Student: The target is a DsrE family protein, or possibly one domain of it: MEMKKTVFYIITGEMDRARMALMVARRSAEFKRFQDVKVILQGPSEKLLLDENPEIKDNIDFLIKNHNIDSACKFIAEQMNISDPIIKRGVELKPGGERLAALVNDDYVPLVF

The starting binder is a nanobody, numbered sequentially along its chain: QVQLVESGGGSVQAGGSLRLSCAASGSTSNLDDMGWYRQAPGKQRELVAAIDLGGSTNYADFVKGRFTISRDNAKNTVYLQMNSLKPEDTAVYYCKAVFVSFGPHFSEKDYWGQGTQVTVSS

Folding the sequences together gives this model.
């Protein structure tokens, strides 16, 4: 039985939940619990990409280095005036709903947070 | 505070075996995942094996079949049985434990051991 591919679709405005979802995604990728792990950040959770907390930065850096972050939502990043710092972190800004559909159509199992 | 102490490293000829141990001490009730990583000179640190509280294991592709990770939760100790060792396995092996807290805020922290040298001669 082959391991599943998964996408962590993180949209919550509750930041402790967003941080926990990010940790689960990072540990899942680090410990190879799935065939592939992708993360889409949409909504208030996009601020995680700018979080100065060292443990959050470490999770983000791991996920970027290993190509686990698919995208952050472009429209919301523009509304929040954080597009430039997200791009500087090395994260692509894309329409989040379109990216979710693309991954699900490519057999990624969506986990929504 | 958590301290991790590795033991069991050393020198062995190719084809030989070693068993690494990592004992956790201190505030160990919040430890979750534990694992072994290795770093050879000039290379990046890489996962070797990981084990969760329930005993589920994952292995890097390069060591699957030769190494076995296990843990004794009563002793807060994780083990790596290393068989059929190759010169390519020569590295410093590090124990890692993940601490997870649900205090006033969710937080997590990685603890690392000091490392133990494994040398495999041909």
């Amino acid at each position: 039985m082959e391991m599943k591919k998964t996408v962590f679709y993180i949209i919550t405005g509750e930041m402790d939940r967003a941080r926990m979802a990010l940790m689960v995604a990072r540990r899942s990728a680090e410990f190879k619990r799935f065939q592939d792990v992708k993360v889409i950040l949409q909504g208030p959770s996009e601020k995680l990409l700018l979080d100065e907390n060292p443990e959050i930065k470490d999770n983000i850096d791991f996920l970027i280095k290993n190509h686990n972050i698919d995208s952050a939502c472009k429209f919301i990043a523009e509304q929040m005036n954080i597009s430039d710092p997200i791009i500087k972190r090395g994260v692509e800004l894309k329409p989040g709903g379109e990216r979710l559909a693309a991954l699900v159509n490519d057999d990624y199992v969506p986990l929504v947070f | 505070q958590v301290q991790l102490v590795e033991s069991g490293g050393g020198s062995v000829q190719a084809g030989g075996s070693l068993r690494l141990s990592c004992a956790a001490s201190g505030s160990t009730s919040n430890l979750d995942d534990m694992g072994w990583y290795r770093q050879a000179p000039g290379k990046q640190r890489e996962l070797v094996a990981a084990i969760d509280l329930g005993g589920s294991t994952n292995y890097a592709d390069f060591v699957k079949g030769r190494f076995t990770i296990s843990r004794d939760n009563a002793k807060n100790t994780v083990y790596l049985q290393m068989n059929s060792l190759k010169p390519e396995d020569t590295a410093v092996y590090y124990c890692k434990a993940v601490f997870v807290s649900f205090g006033p805020h969710f937080s997590e922290k990685d603890y690392w051991g000091q490392g133990t040298q494994v040398t495999v001669s041909s």

Where do they meet?

Tutor: Mostly along a helical face of the target, where M20, M23 and F31 offer nonpolar surface among the charged R26, R27 and E30, with K32 and R33 in an adjoining loop. The binder's CDR3 covers the methionines and R27, while CDR1, CDR2 and the framework gather around F31. Every structure and outcome here comes from computation, and none is an experimental measurement.

Student: The first variant makes P104->A, E108->S and D110->E in CDR3. P104 grazes the target's D16, E108 lies against M23, and both acids form salt bridges with R27. What happens?

Tutor: The set is predicted to be deleterious, and no reliable pose emerges. Removing one partner of R27 and lengthening another may upset the charge pairing, though the edits cannot be separated.

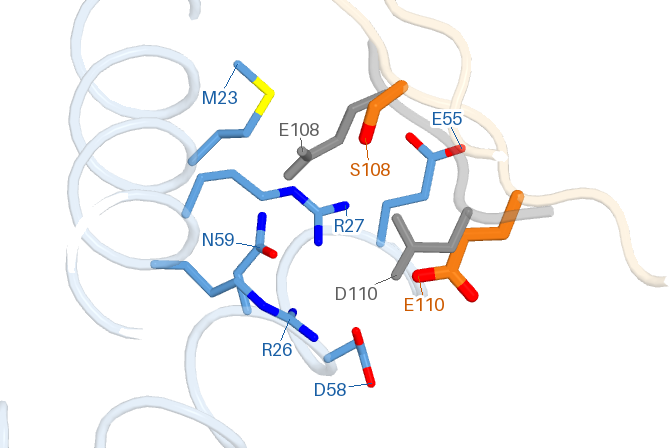
The binder's E108->S and D110->E are shown near the target's M23, R26 and R27, with old side chains gray, new ones orange and target residues blue. Dashes in these pictures mark polar contacts in a single prediction; the description keeps to bonds found in a majority of the models.

Student: What about S56->R in CDR2, where the serine has no consistent contact?

Tutor: It is expected to help, and becomes the baseline. The arginine rests against the target's F31 and R33 and hydrogen-bonds to the K32 backbone, so its reach is a likely advantage. The pose also moves: the binder's D32 and D33 now pair with R27, while the framework loses hydrogen bonds to E30 and K65.

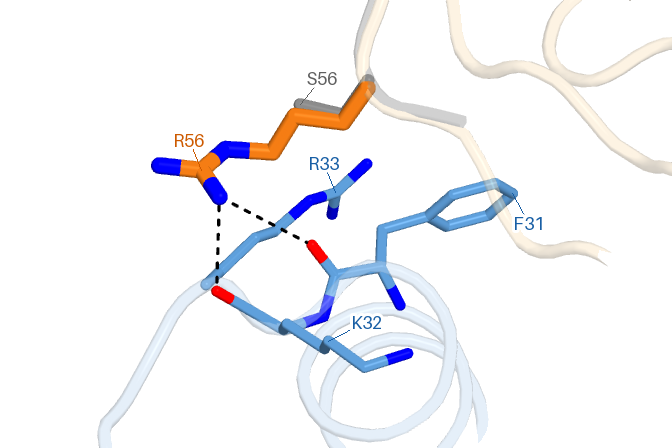
S56->R is shown with the target's F31, K32 and R33.

Student: Next come N58->Y in CDR2, with V98->E and D110->N in CDR3. N58 sits against the target's E30, V98 only brushes R27, and D110 has a backbone hydrogen bond to E55 despite their matching charges.

Tutor: Together they are predicted to boost binding greatly, and all three are carried forward. In a shifted pose, Y58 lies against the target's F31 and K32, and E98 bridges both R26 and R27, though it is also near E30. N110 keeps the backbone bond without the repulsion, and framework Y37 regains its hydrogen bond to E30. Each edit makes chemical sense, but none can take sole credit.

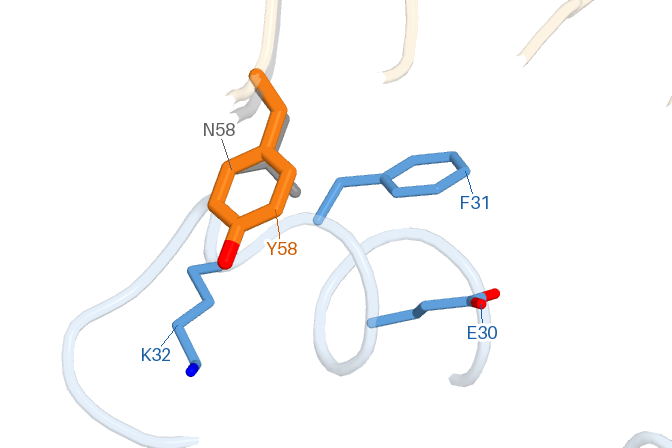
N58->Y is shown beside the target's E30, F31 and K32.

Student: How about V100->I, F106->Y and N110->R? V100 touches the target's M23, F106 spans D16, R19, M20 and M23, and N110 meets E55.

Tutor: This variant is inferior by the score. I100 still touches M23, but Y106 does not. R110 gains a salt bridge to the target's D58 and a hydrogen bond to N59, while bringing positive charge near R26. That repulsion and the lost packing may outweigh the new bonds.

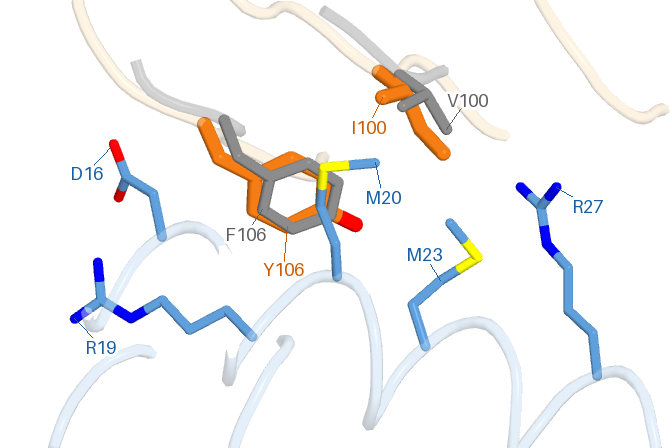
F106->Y and V100->I are shown with the target's D16, R19, M20 and M23.

Student: Suppose we take D33->Q in CDR1, with E98->Q and F106->A. Both acids pair with the target's R27, E98 also pairs with R26, and F106 covers the methionines.

Tutor: That is expected to hurt badly, and the binder has no dependable placement. Two charges and a large ring disappear at once, plausibly weakening both the pairing and the packing.

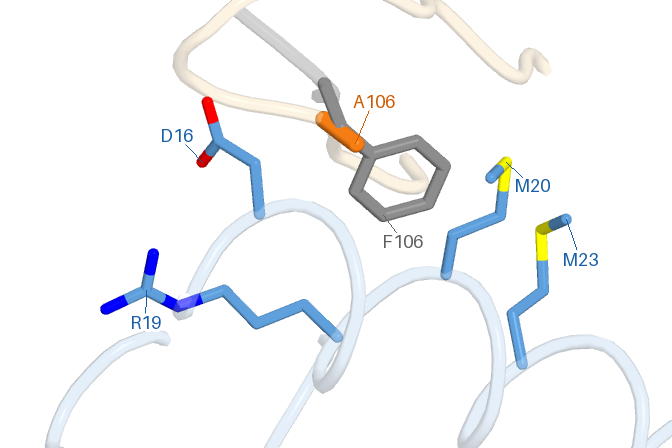
F106->A is shown against the target's D16, R19, M20 and M23.

Student: And Y58->N, E98->K and E108->Y? Y58 rests on the target's F31 and K32, and E98 bridges the two arginines. E108 pairs with R26, hydrogen-bonds to N59 and touches M23 and E55.

Tutor: The combination is predicted to diminish binding sharply. The pose changes, with the binder's N58 against E30, K98 facing the like charge of R27, and Y108 contacting M23 and R27. Neither 98 nor 108 now supplies an acid for the target's arginines, which probably accounts for much of the drop.

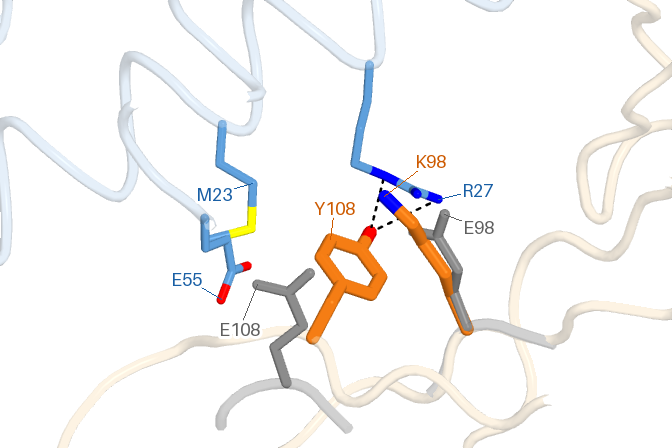
E108->Y and E98->K are shown with the target's M23, R27 and E55.

Student: Another variant combines Y58->H, F106->L and E108->Y. Those positions meet the target's F31 and K32, its methionine patch, and R26, respectively.

Tutor: It is far inferior by the score and yields no trustworthy pose. Smaller side chains at 58 and 106 may cover less surface, while tyrosine cannot replace a salt bridge, but the blame could lie with any of them.

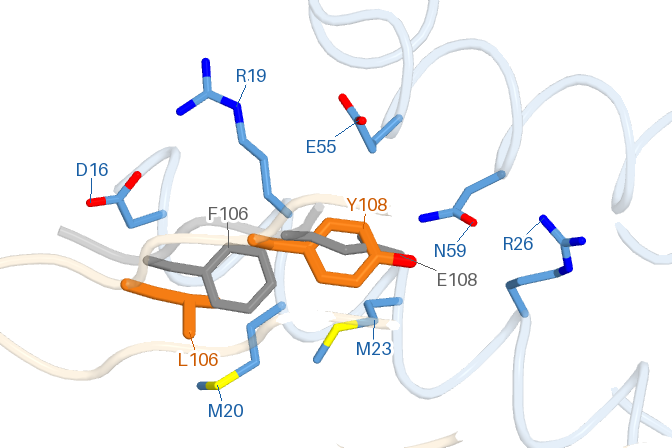
E108->Y and F106->L are shown near the target's M20, M23, R26 and N59.

Student: What of H105->G, E108->Y and N110->L? H105 touches and hydrogen-bonds to the target's D16, E108 bonds with R26 and N59, and N110 has its backbone bond to E55.

Tutor: These are predicted to be strongly deleterious. G105 hardly reaches D16, Y108 trades the R26 salt bridge for a hydrogen bond and loses N59, and L110 touches E55 without bonding to it. The loop seems to lose polar anchors all along its length.

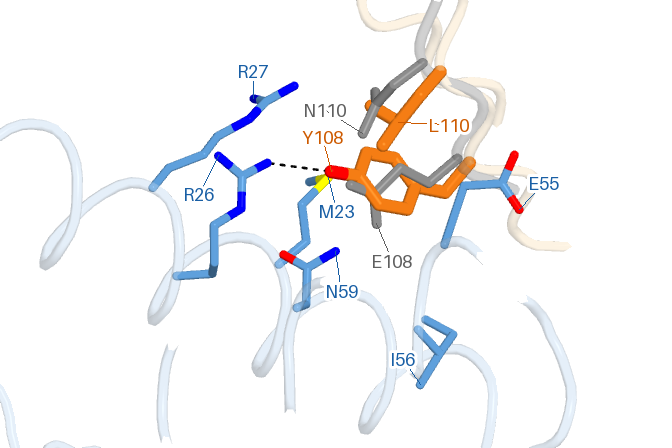
E108->Y and N110->L are shown with the target's M23, R26, E55 and N59.

Student: What does E98->D do alone? The glutamate bridges the target's R26 and R27.

Tutor: It is expected to hurt. Aspartate keeps the bridge to R27 but loses R26. The charge is unchanged and the side chain is one carbon shorter, so reaching both arginines appears to matter.

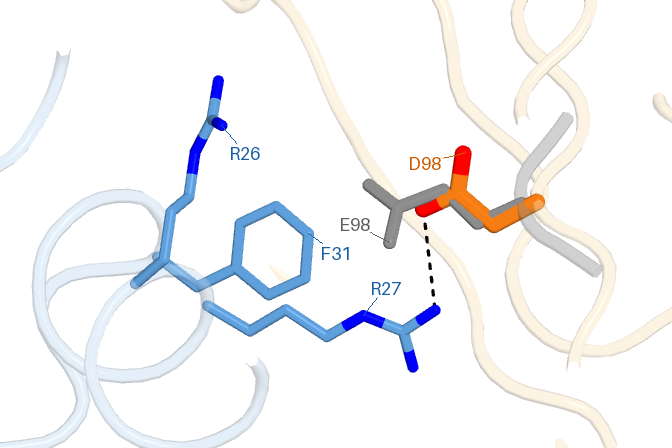
E98->D is shown beside the target's R26 and R27.

Student: Then consider R56->K, E98->R and N110->S. In the current baseline, R56 is merely near the like charge of the target's R33, E98 pairs with R26 and R27, and N110 contacts E55.

Tutor: Predicted binding is greatly diminished. K56 just skims the target's F31 and K32, and S110 hydrogen-bonds to E55. R98 finds N59 but sits close to both arginines, and that switch from attraction to repulsion is the likeliest cause.

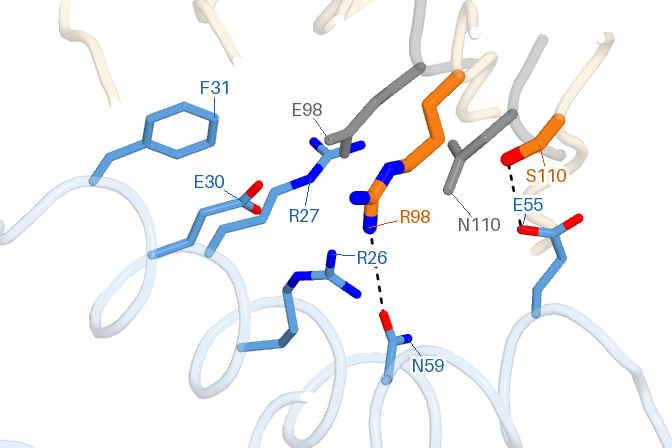
E98->R and N110->S are shown with the target's R26, R27, E55 and N59.

Student: How does K109->R fare, given the lysine's salt bridge with the target's E55?

Tutor: It is predicted to be neutral, so the baseline keeps lysine. The arginine makes only glancing contact with E55, which suggests that this bridge contributes little.

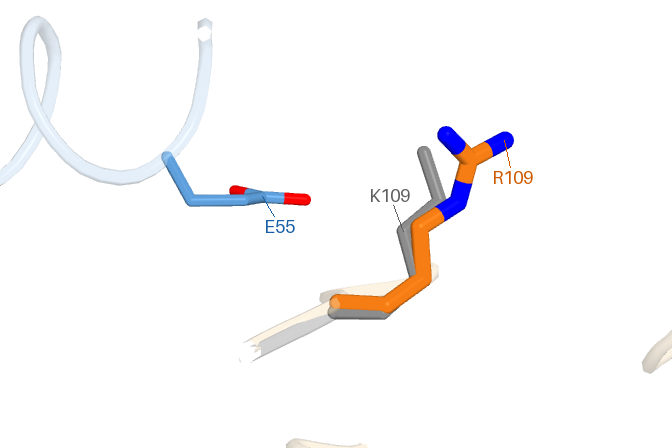
K109->R is shown next to the target's E55.

Student: Now take D33->S, E98->D and N110->Q. D33 pairs with the target's R27, E98 with both R26 and R27, and N110 lies against E55.

Tutor: The trio is expected to hurt considerably. In an altered pose, S33 touches F31, D98 bridges only R27, and Q110 adds a hydrogen bond to the target's D58. Framework Y37 and L47 lose E30. Shortening 98 is already unfavorable alone, and the other edits or the movement may add to the cost.

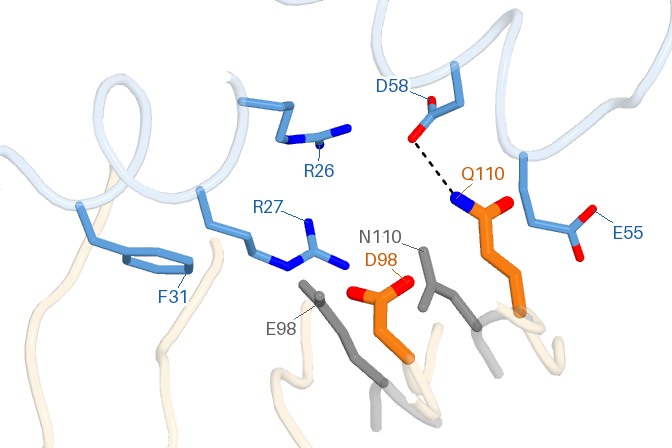
N110->Q and E98->D are shown with the target's R26, R27, E55 and D58.

Student: What about Y58->S by itself, where the tyrosine lies on the target's F31 and K32?

Tutor: Serine is inferior by the score. It touches E30 and F31 and hydrogen-bonds to the E30 backbone, but Y37 and L47 lose their hold on E30. Although the binder's D52 gains a salt bridge with R33, the large ring apparently seats this side of the interface better.

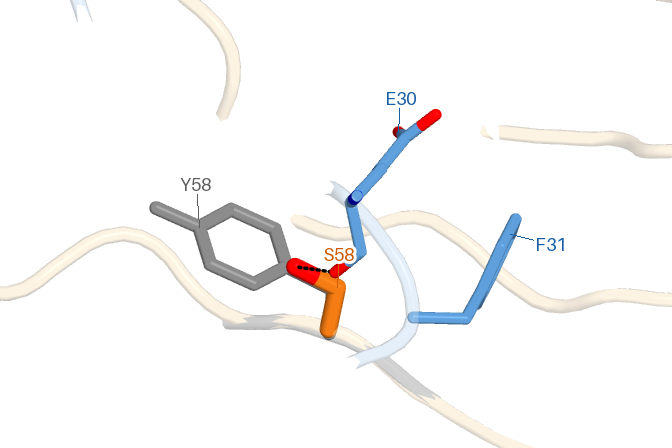
Y58->S is shown with the target's E30 and F31.

Student: Next are D33->V, L53->I and P104->H. D33 touches the target's R27 and forms a salt bridge with it, while L53 and P104 have no lasting contacts.

Tutor: This set is predicted to be beneficial and becomes the baseline. V33 lies against both R27 and F31, I53 stays out of contact, and H104 grazes D16. The binder's Y58 moves from K32 to the target's R33, gaining a hydrogen bond. Nonpolar packing beside F31 may repay the lost bridge, since the binder's D32 and E98 still pair with R27, but valine's effect is not isolated.

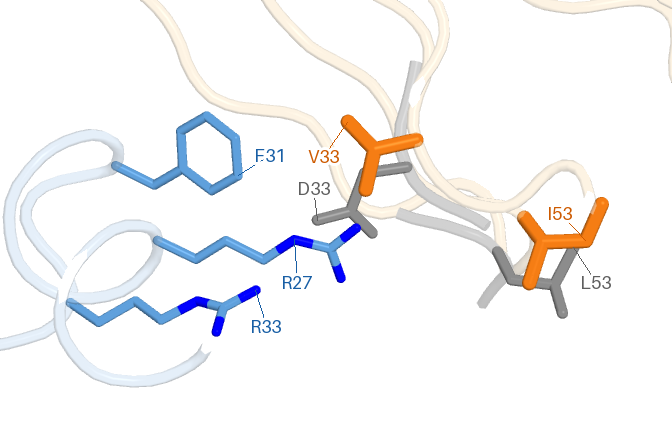
D33->V and L53->I are shown with the target's R27, F31 and R33.

Student: And A50->G in CDR2? The alanine touches the target's F31.

Tutor: That edit is predicted to diminish binding. Glycine makes no stable contact, and Y58 loses its hydrogen bond to the target's R33. Even one methyl group seems useful in enclosing F31, though added backbone flexibility could also contribute.

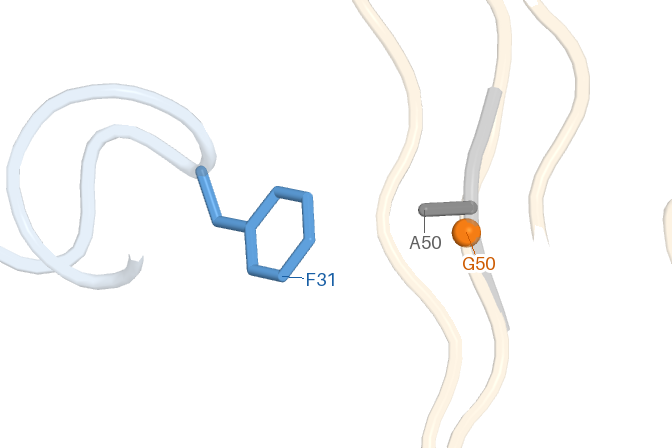
A50->G is shown beside the target's F31.

Student: What happens with H105->R, F106->M and K109->Y? H105 rests on the target's D16, F106 covers D16, R19, M20 and M23, and K109 pairs with E55.

Tutor: They are predicted to be severely deleterious, leaving no credible pose. Flexible methionine may be a poor substitute for the flat ring, but without new contacts to inspect, the cause stays uncertain.

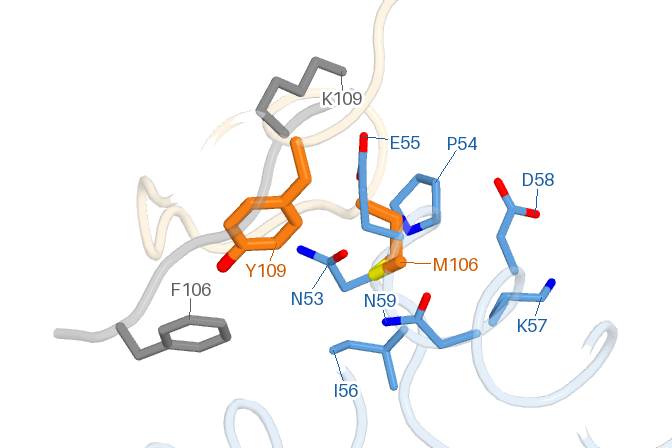
F106->M and K109->Y are shown with the target's N53 to N59 stretch, including E55.

Student: Which design is best overall?

Tutor: The one carrying D33->V, L53->I, S56->R, N58->Y, V98->E, P104->H and D110->N. It is far superior to the start by the score, and its interface is predicted with confidence.

Its sequence is: QVQLVESGGGSVQAGGSLRLSCAASGSTSNLDVMGWYRQAPGKQRELVAAIDIGGRTYYADFVKGRFTISRDNAKNTVYLQMNSLKPEDTAVYYCKAEFVSFGHHFSEKNYWGQGTQVTVSS

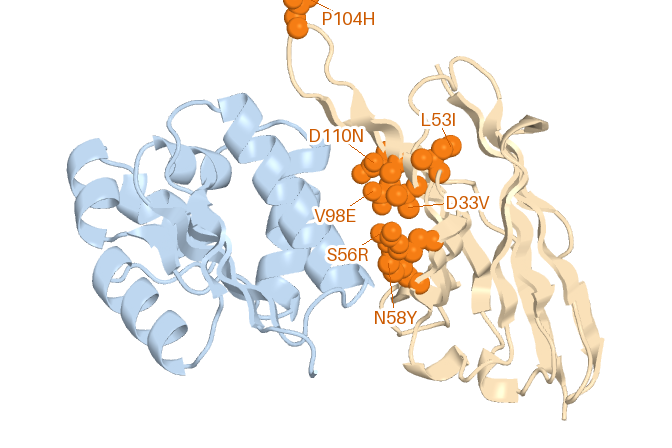
The final complex is shown with the target pale blue, the binder pale orange and side chains that differ from the start as orange spheres.

Student: So what does this target want from a binder?

Tutor: The predictions favor acids facing the target's R26 and R27: the binder's D32, E108 and especially E98, which is long enough to reach both. Around the target's F31 they favor nonpolar packing from the binder's V33, L47, A50 and Y58, with single edits supporting alanine over glycine at 50 and tyrosine over serine at 58. Arginine at 56 helps when introduced, although it has no steady contact in the final pose.

Over the target's M20 and M23, the favored design places the hydrophobic V100, F102 and F106. Its Y37 hydrogen-bonds to E30, and the uncharged N110 sits beside E55. Every variant that replaces F106 or E108 fares worse, though always alongside other edits.

The predictions argue against positive charge or a shorter acid at 98, against shrinking the side chains that enclose F31, and against assuming that an extra salt bridge makes up for contacts lost elsewhere.